Our target was Pcc1, a subunit of the EKC/KEOPS complex of Saccharomyces cerevisiae. The site lay across two helices and neighbouring loops, where hydrophobic side chains sat beside charged ones.

The target sequence: MTSKREKSLDHTLELKIPFETERQATIATKVLSPDPILKPQDFQVDYSSEKNVMLVQFRSIDDRVLRVGVSSIIDSIKTIVEAMDVLS

The starting antibody Fv: VH: QVQLVQSGAEVKKPGSSVKVSCKASGGTSKGYAISWVRQAPGQGLEYLGYILIILGRTRYNQKFKGRVTITADKSTSTAYMELSSLRSEDTAVYYCARSLIFDEDGTYFDYWGQGTMVTVSS VL: DVVMTQSPLSLPVTLGQPASISCRSSQSLDDSDDDNYLYWFQQRPGQSPRRLIYKISNLDSGVPDRFSGSGSGTDFTLKISRVEAEDVGVYYCMQADILSATFGQGTKLEIK

Backbone model:
């Protein structure tokens, strides 16, 4: 280490998840959005939707934290999609 | 037919906790939430929060943050609401209600439980 | 937080006459996505609440057609065209979406 380490959320990923309907994307976005409490200083996620597409933007301090966080959220997205398929 | 059956009435002392159950039956949807609402004697309806069964995701009315905990057992289709640090003001009938979330025309609070009277007295 | 305000809080009505209950929200529901709507509930004495109307104007199954709902924006109305003895109880409006739910104070309907 040649210098002091500075925290930076510079490891990013973006997912675009298409749904069959605009309502499905809206509901998924609302269900997955965190409560307005604490955001981890090591990992942040932002959800939004436009038409039938949910946009998920990840920011993390390193690739390991990013990979773990993204995997967990993909599992939640899978669960939501499966529930929507059973209902439709 | 959808039914929500709640656990029986409880009498509690101040400072203790109560846990009320709500079992859902008769429906085919898995994309539902169980919400909790209370009603003090002679008063209106007050929302406490919900759990979305398939994800275990919860949201709480901020007024009750830190005192209410909502959980579920997917295998038995049963939701639980626990209220801690009970006060006399928590004396109320506690209701559960169902909402369909993921249906394209999903709606809220379509079926209600029978209510559970919780009495907090010294 | 959305605040729901009902008026009147007490509504004495003569049998066979119409009744009207107003519900006002502190924020417009028109500016929401297709999830945030107004609902109406009836609570007869000693019973659990029963949903009467979902999404402003749709009658639930088994609800008599003398009940109707209307409104938009911040102003909503529940009407009973001809009040019957079985209509005695407290009526609640509610705003709800996946994020929150808020009840009005209730309107007690009673027969004169």
């Amino acid at each position: 280490m040649t210098s002091k380490r500075e925290k930076s959320l510079d490891h990013t990923l973006e997912l675009k998840i298409p749904f069959e309907t605009e309502r499905q994307a809206t509901i998924a976005t609302k269900v997955l959005s965190p409560d307005p409490i604490l955001k981890p200083q090591d990992f942040q996620v932002d959800y939004s939707s436009e038409k039938n597409v949910m946009l998920v933007q990840f920011r993390s301090i390193d690739d390991r934290v990013l990979r773990v966080g993204v995997s967990s959220i993909i599992d939640s997205i899978k669960t939501i999609v499966e529930a929507m398929d059973v209902l439709s | 037919q959808v039914q929500l059956v709640q656990s029986g009435a409880e009498v509690k002392k101040p400072g203790s906790s109560v846990k009320v159950s709500c079992k859902a039956s008769g429906g085919t949807s898995k994309g539902y939430a169980i919400s909790w609402v209370r009603q003090a004697p002679g008063q209106g309806l007050e929302y406490l929060g919900y759990i979305l069964i398939i994800l275990g995701r919860t949201r709480y009315n901020q007024k009750f943050k830190g005192r209410v905990t909502i959980t579920a057992d997917k295998s038995t289709s049963t939701a639980y609401m626990e209220l801690s640090s009970l006060r006399s003001e928590d004396t109320a009938v506690y209701y559960c209600a169902r909402s369909l979330i993921f249906d394209e025309d999903g709606t809220y609070f379509d079926y209600w439980g029978q209510g559970t009277m919780v009495t907090v007295s010294s | 937080d959305v605040v729901m305000t009902q008026s009147p809080l007490s509504l004495p009505v003569t049998l066979g006459q119409p009744a009207s209950i107003s519900c006002r929200s502190s924020q417009s529901l028109d500016d929401s996505d297709d999830d945030n709507y107004l609902y109406w509930f009836q609570q007869r004495p000693g019973q659990s609440p029963r949903r009467l109307i979902y999404k402003i104007s749709n009658l639930d199954s088994g609800v008599p057609d003398r009940f109707s709902g209307s409104g938009s924006g911040t102003d909503f109305t529940l009407k009973i065209s001809r009040v019957e003895a079985e209509d005695v109880g407290v009526y609640y409006c509610m705003q709800a979406d996946i994020l929150s739910a808020t009840f009005g104070q209730g309107t007690k309907l009673e027969i004169k």

Every structure and binding verdict here came from computation, not measurement. Numbering runs sequentially along each chain, and a numbered residue without a heavy-chain or light-chain label belongs to the target. Each mutant was made from the running best, initially the starting design, and only improvements were carried forward.

We began with heavy-chain R59I and light-chain D34Y. The arginine had bonded to the Lys30 and Ser33 backbone and paired with target Asp35, while the aspartate's backbone bonded to Arg23. The predicted verdict was neutral. Isoleucine made no steady contact, but tyrosine bonded to Glu22 and lay against Arg23 and Thr26, perhaps compensating.

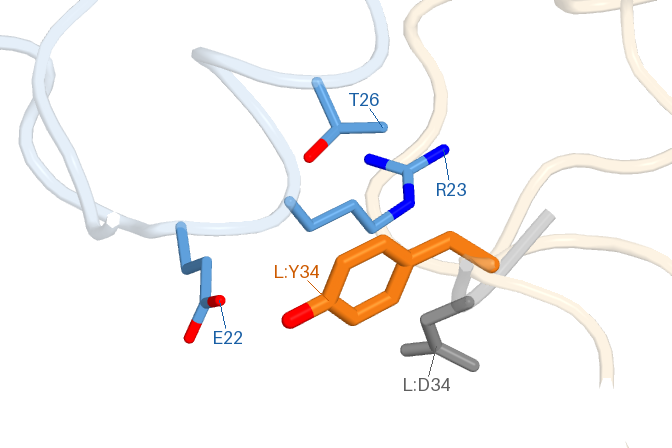
Light-chain D34Y, with the old side chain gray, the new one orange, and target Glu22, Arg23 and Thr26 blue. Dashes in these pictures mark polar contacts in a single prediction; some don't hold up in repeat predictions, and the text doesn't count them.

Heavy-chain R57Q, T58V and G106D changed residues that had only grazed Val31 through Pro34, target Asp35 and Arg23, respectively. This mutant was modelled as a weaker binder. Glutamine engaged Val31, but heavy-chain Arg59 lost its hydrogen bonds and salt bridge, which may have contributed.

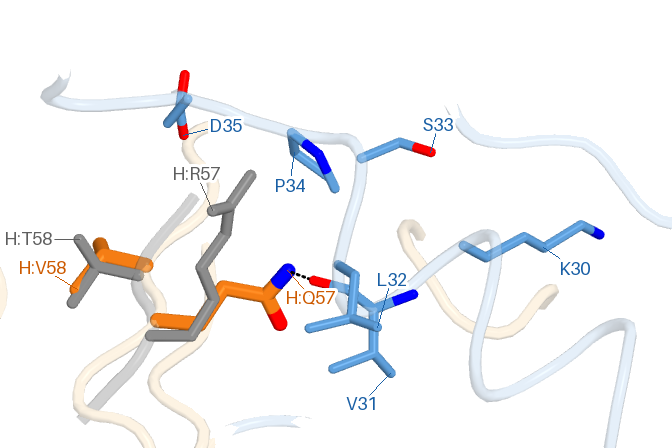
Heavy-chain R57Q and T58V, with target Lys30 through Asp35.

Light-chain D33Y and D35L removed two salt-bridge partners of Lys30, the second also paired with Arg23. The change was computed to be neutral for binding. Tyrosine bonded to Glu22, and leucine rested against Arg23, Ile27 and Lys30. Arginine and lysine have long hydrocarbon stems, so packing plausibly stood in for charge pairing.

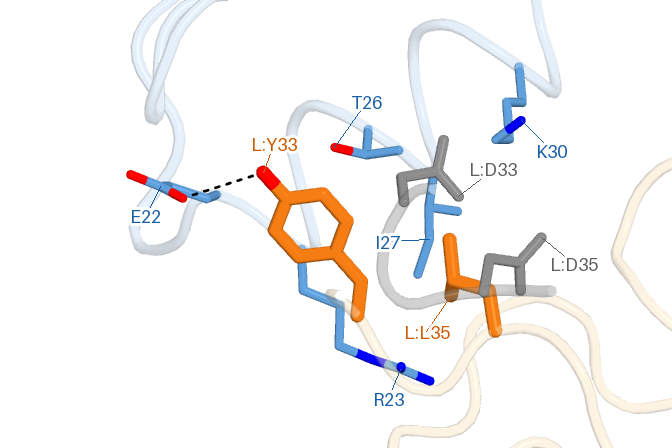
Light-chain D33Y and D35L, with target Glu22, Arg23, Ile27 and Lys30.

Heavy-chain R57A shortened the arginine skimming Val31 through Pro34, and light-chain I98Y replaced an isoleucine lying on Lys30 and Val31. Introduced into the running best, they produced no net change in predicted binding. Alanine made no lasting contact and tyrosine kept both partners, suggesting room for a ring there.

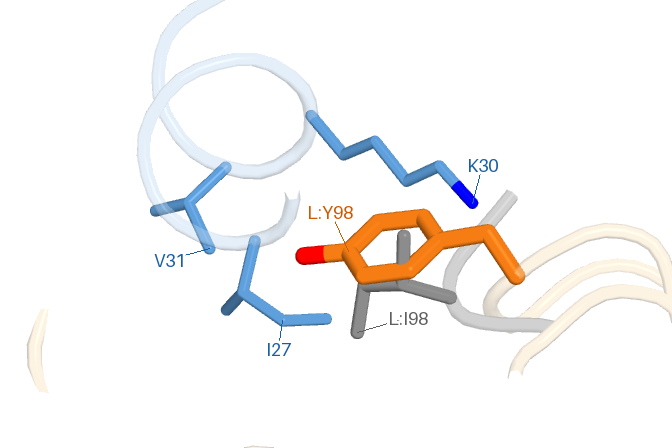
Light-chain I98Y, with target Ile27, Lys30 and Val31.

Next came heavy-chain T58N and D103F. The threonine had brushed target Asp35, while the aspartate touched Leu87 and bonded through its backbone to Arg23. The takeaway was that predicted binding held steady. Both replacements kept those contacts, and a backbone bond presumably cared little about the side chain.

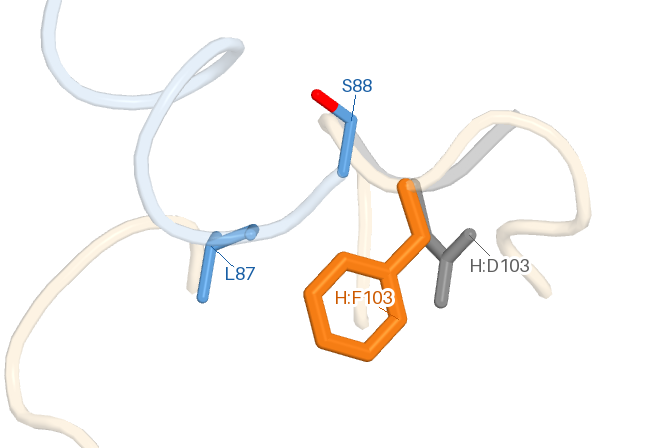
Heavy-chain D103F, with target Leu87 and Ser88.

Heavy-chain L55I and D103S came with light-chain D33Y. The leucine had covered Ser76, Thr79 and Ile80, the heavy-chain aspartate had met Arg23 and Leu87, and the light-chain one Thr26 and Lys30. With these mutations, binding was expected to be comparable. Isoleucine lost Ile80 and serine lost Leu87, but tyrosine bonded to Glu22 and other heavy-chain residues reached Leu87, possibly balancing things.

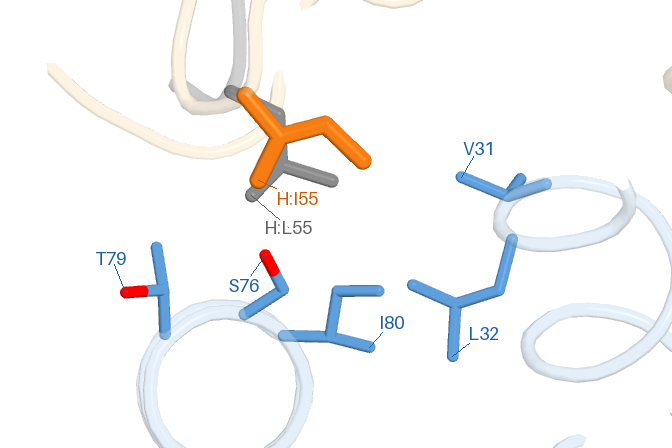
Heavy-chain L55I, with target Ser76, Thr79 and Ile80.

Light-chain D35G and L99D replaced the aspartate bridging Arg23 and Lys30 and a leucine resting on Lys30. The computed verdict was neutral. Glycine had no steady partner, and the new aspartate hardly reached Lys30, so neither original side chain seemed essential.

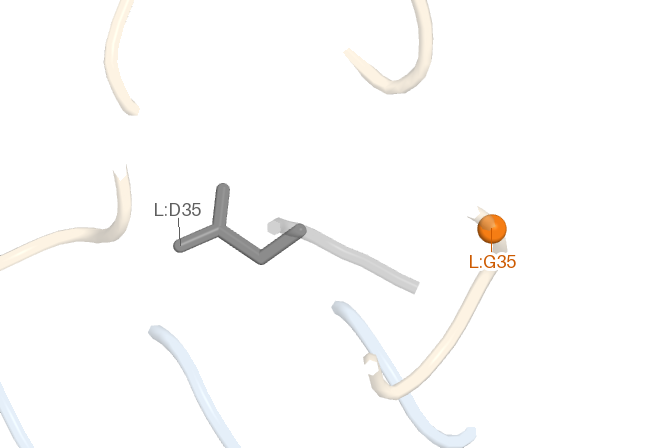
Light-chain D35G, with the old binder laid onto the new pose and no target residue near enough to draw.

Heavy-chain R57K altered the arginine near Val31, while light-chain D33K and D97N removed two acids paired with Lys30. In the prediction, this mutant behaved like the running best. The heavy-chain lysine lay on Val31 and Leu32, the light-chain lysine paired with Glu22, and asparagine went unpartnered. Light-chain Asp34 took up Lys30, perhaps covering for its neighbours.

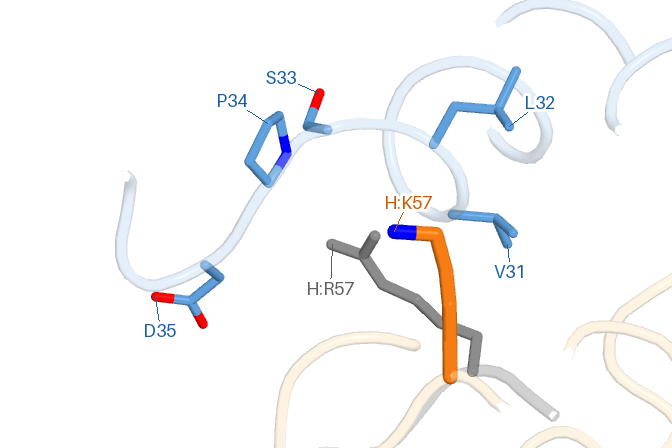
Heavy-chain R57K, with target Val31 through Asp35.

Heavy-chain L55I and light-chain D33Y then returned as a pair, replacing the leucine on Ser76, Thr79 and Ile80 and the aspartate on Thr26 and Lys30. They were predicted to destabilize binding. Isoleucine kept all three partners, while tyrosine met Arg23 and Thr26. The absent Glu22 bond may have mattered, but the contacts did not clearly explain why the version including heavy-chain D103S fared better.

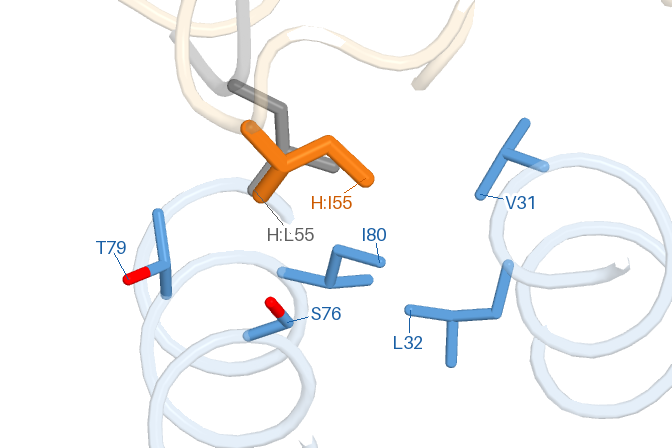
Heavy-chain L55I, with target Val31, Leu32, Ser76, Thr79 and Ile80.

Heavy-chain L55V and G106E changed that same leucine and a glycine just within reach of Arg23. Placed in the running best, they produced a loss in predicted binding. Valine retained the leucine's partners and glutamate paired with Arg23, but heavy-chain Asp103 lost its bond to that arginine. Either a poorer fit of valine or the loss of glycine's flexibility could have outweighed the new salt bridge.

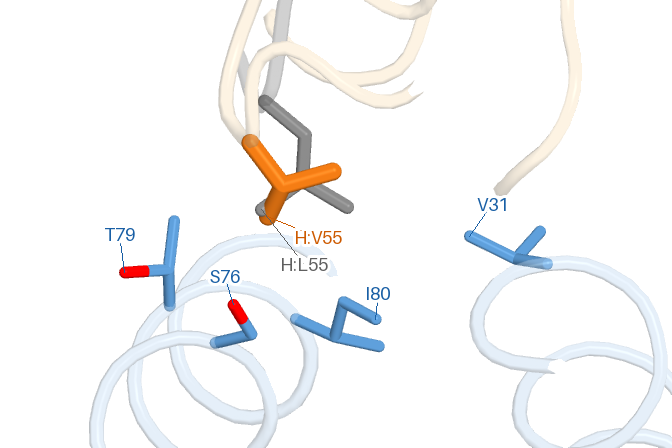
Heavy-chain L55V, with target Ser76, Thr79 and Ile80.

What about heavy-chain R59Y and F102Y? The arginine had held Lys30, Ser33 and target Asp35, and the phenylalanine had nestled among Ile27, Val31, Ile80, Ala83 and Met84. The answer was that predicted binding deteriorated. The pose shifted, leaving the first tyrosine without steady contact and the second on Met84 and Leu87. A hydroxyl may have been unwelcome in that hydrophobic patch, though neither mutation was tested alone.

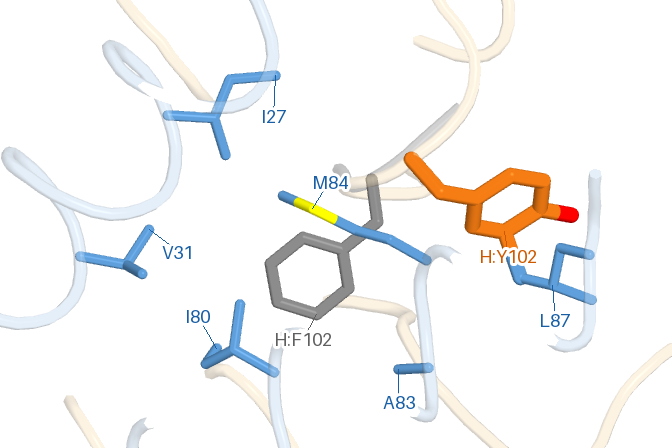
Heavy-chain F102Y, with target Ile27, Val31, Ile80, Met84 and Leu87.

Heavy-chain R57I and F102M replaced the arginine grazing Val31 and the same phenylalanine between the helices. With both made, binding was expected to be similar. Isoleucine settled on Val31, and methionine kept Ile80 and Met84. A flexible nonpolar chain could apparently substitute for the ring.

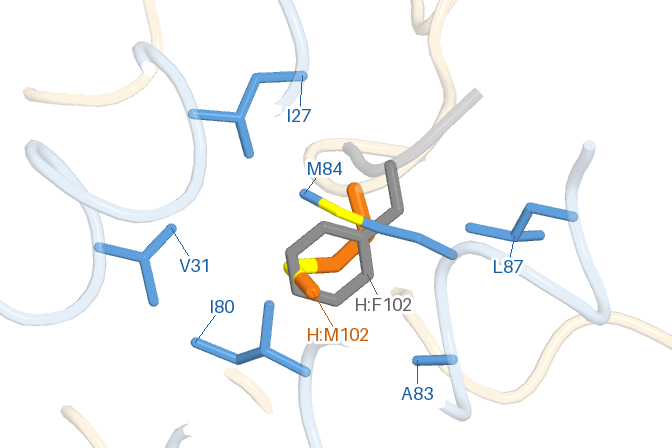
Heavy-chain F102M, with target Ile27, Val31, Ile80 and Met84.

Heavy-chain G31A, I54L and F102L changed a glycine with no steady contact, an isoleucine on Thr79, and again the phenylalanine spanning both helices. The predicted verdict was a gain, and this became the running best. Alanine reached Leu87, the first leucine kept Thr79, and the second only skimmed the hydrophobic patch. The added methyl group may have helped through packing or by steadying its loop, but no single mutation could take the credit.

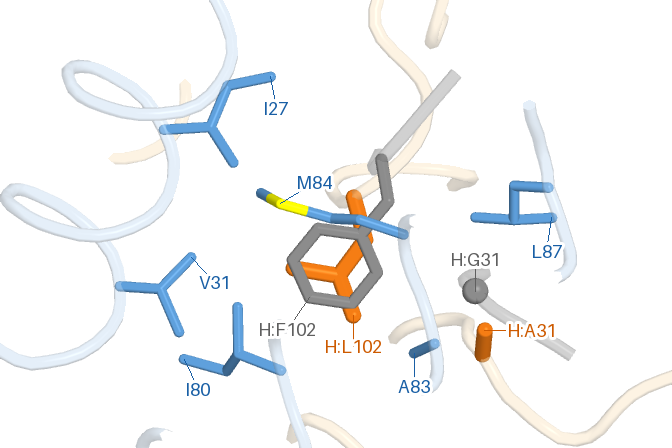
Heavy-chain G31A and F102L, with target Ile27, Val31, Ala83, Met84 and Leu87.

On that background, heavy-chain T107N changed a residue without a steady partner, and light-chain D33Y replaced the aspartate on Thr26 and Lys30. The mutant was modelled as a slightly improved binder, and both mutations were kept. Asparagine made no lasting contact and tyrosine only faint ones. The benefit may have been indirect, since heavy-chain Ala31 reached Ala83, heavy-chain Leu102 met Met84, and heavy-chain Arg57 bonded to the Val31 backbone.

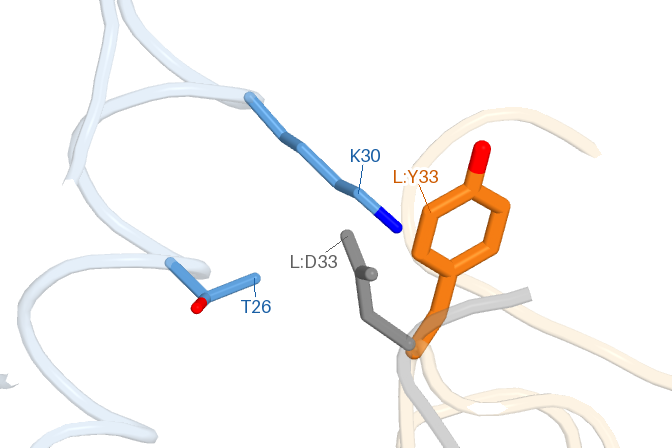
Light-chain D33Y, with target Thr26 and Lys30.

Heavy-chain L54S and R57M replaced the leucine on Thr79 and the arginine now bonded to the Val31 and Ser33 backbone. The change was computed as neutral for binding. Serine scarcely reached Thr79, while methionine lay against Val31 and Leu32, so new packing perhaps offset the losses.

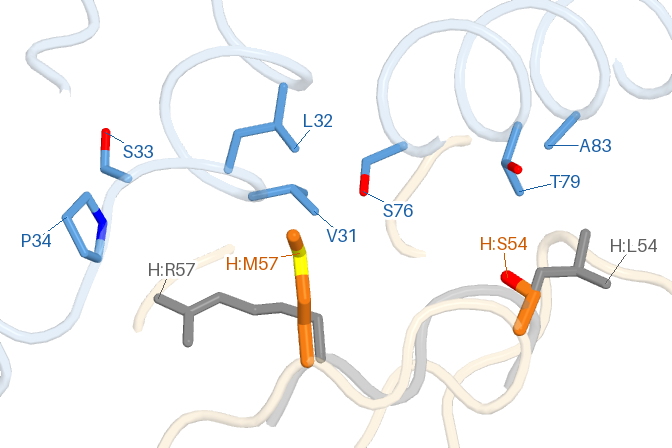
Heavy-chain L54S and R57M, with target Val31, Leu32, Ser33 and Thr79.

Light-chain D35L and Y37N removed a salt bridge to Lys30 and a glancing contact with Arg23. Introduced into the running best, they left predicted binding about where it was. Asparagine had no steady partner, but leucine leaned on Arg23, apparently another even trade of charge for packing.

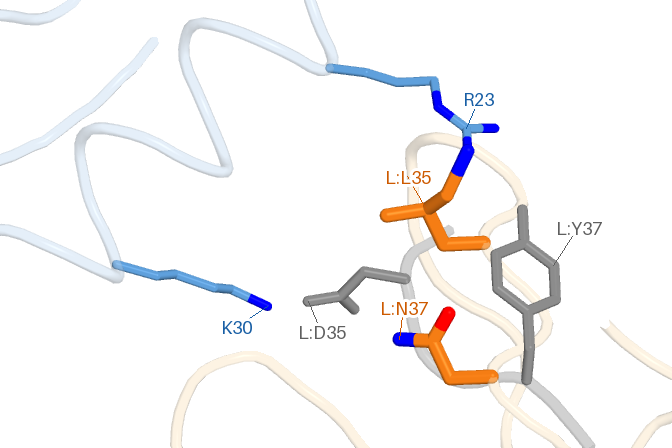
Light-chain D35L and Y37N, with target Arg23 and Lys30.

Heavy-chain L54I reverted the leucine on Thr79, and light-chain S100T changed a serine lacking steady contact. Here, predicted binding held level. Isoleucine still touched Thr79 and threonine stayed clear, suggesting that heavy-chain I54L had contributed little to the earlier gain.

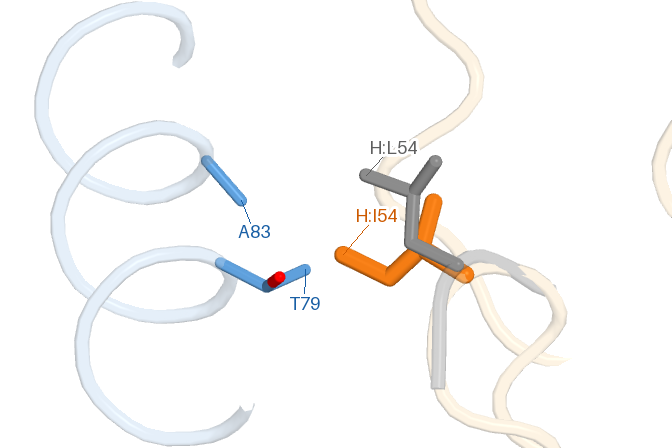
Heavy-chain L54I, with target Thr79 and Ala83.

Heavy-chain A31F, I101A and L102I changed the alanine on Ala83 and Leu87, an isoleucine brushing Ile27 and Val31, and the leucine on Met84. With these made, binding was expected to be far poorer. Phenylalanine added Val86, alanine merely grazed Ile27, and the new isoleucine exchanged Met84 for Ile27, Ala83 and Leu87. Heavy-chain Arg59 also lost its bonds to the target backbone. Redistributed bulk may have spoiled the fit, although the contacts did not explain so large a loss.

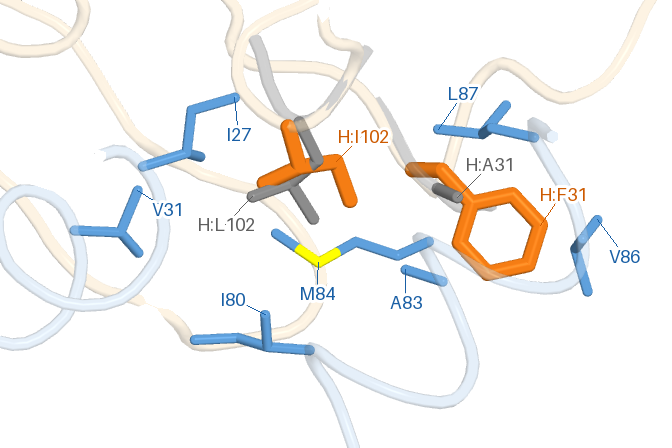
Heavy-chain A31F and L102I, with target Ile27, Ala83, Met84, Val86 and Leu87.

Light-chain D35L and I98V replaced the aspartate paired with Lys30 and the isoleucine on Ile27, Lys30 and Val31. The predicted verdict was a slight gain, and both were kept. Leucine lay across Arg23, Thr26 and Ile27, valine retained all three partners, and heavy-chain Glu104 gained a bond to Gln24. Since this leucine had appeared in two neutral mutants, any benefit from it probably depended on its surroundings.

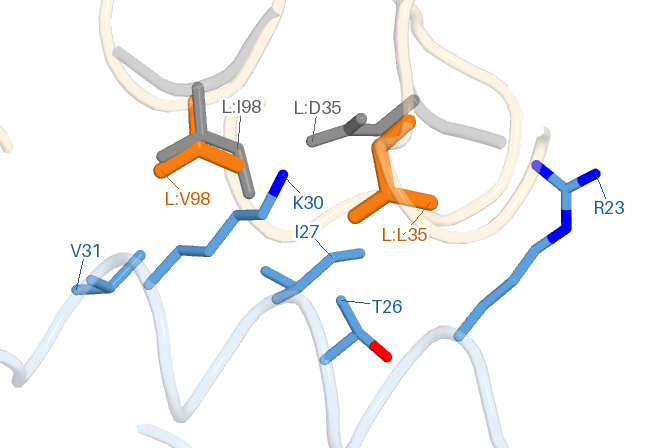
Light-chain D35L and I98V, with target Arg23, Thr26, Ile27, Lys30 and Val31.

That mutant was the overall best, with a confidently modelled interface and predicted binding far better than the start. It carried heavy-chain G31A, I54L, F102L and T107N, and light-chain D33Y, D35L and I98V.

Its sequence: VH: QVQLVQSGAEVKKPGSSVKVSCKASGGTSKAYAISWVRQAPGQGLEYLGYILILLGRTRYNQKFKGRVTITADKSTSTAYMELSSLRSEDTAVYYCARSLILDEDGNYFDYWGQGTMVTVSS VL: DVVMTQSPLSLPVTLGQPASISCRSSQSLDDSYDLNYLYWFQQRPGQSPRRLIYKISNLDSGVPDRFSGSGSGTDFTLKISRVEAEDVGVYYCMQADVLSATFGQGTKLEIK

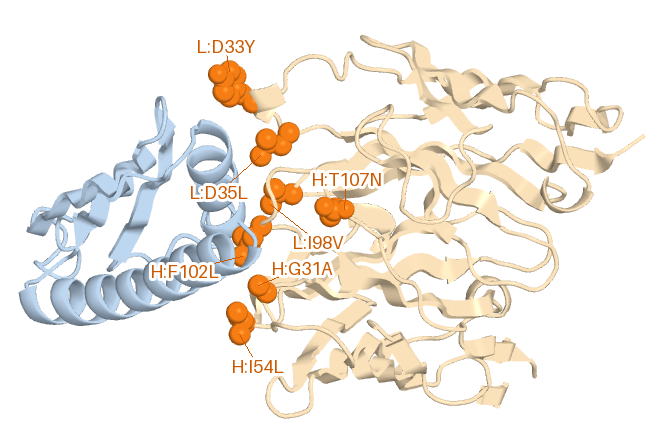
The final complex, with the target pale blue, the binder pale orange, and side chains differing from the start as orange spheres.

So what did this target want? Along the helix from Ser76 to Leu87, the predictions favored nonpolar side chains of modest size: heavy-chain Ala31 against Ala83 and Leu87, heavy-chain Leu55 against Ser76, Thr79 and Ile80, and heavy-chain Leu102 against Met84. On the other helix they favored light-chain Leu35 and light-chain Val98, covering the face from Arg23 to Val31, where individual salt bridges appeared dispensable.

At the edges, the favored design used polar groups. Heavy-chain Glu104 bonded to Thr21 and Gln24, light-chain Tyr37 to Arg23, and heavy-chain arginines 57 and 59 to the backbone around Lys30 to Ser33, while heavy-chain Lys65 paired with target Asp35. Heavy-chain positions 54 and 57 tolerated varied replacements.

The cautions were less certain, because mutations always came in groups. In the heavy chain, the predictions leaned against an acid at 106, tyrosine at 102 and, less consistently, a beta-branched residue at 55. Above all, they disfavored combining a large ring at 31 with alanine at 101 and isoleucine at 102.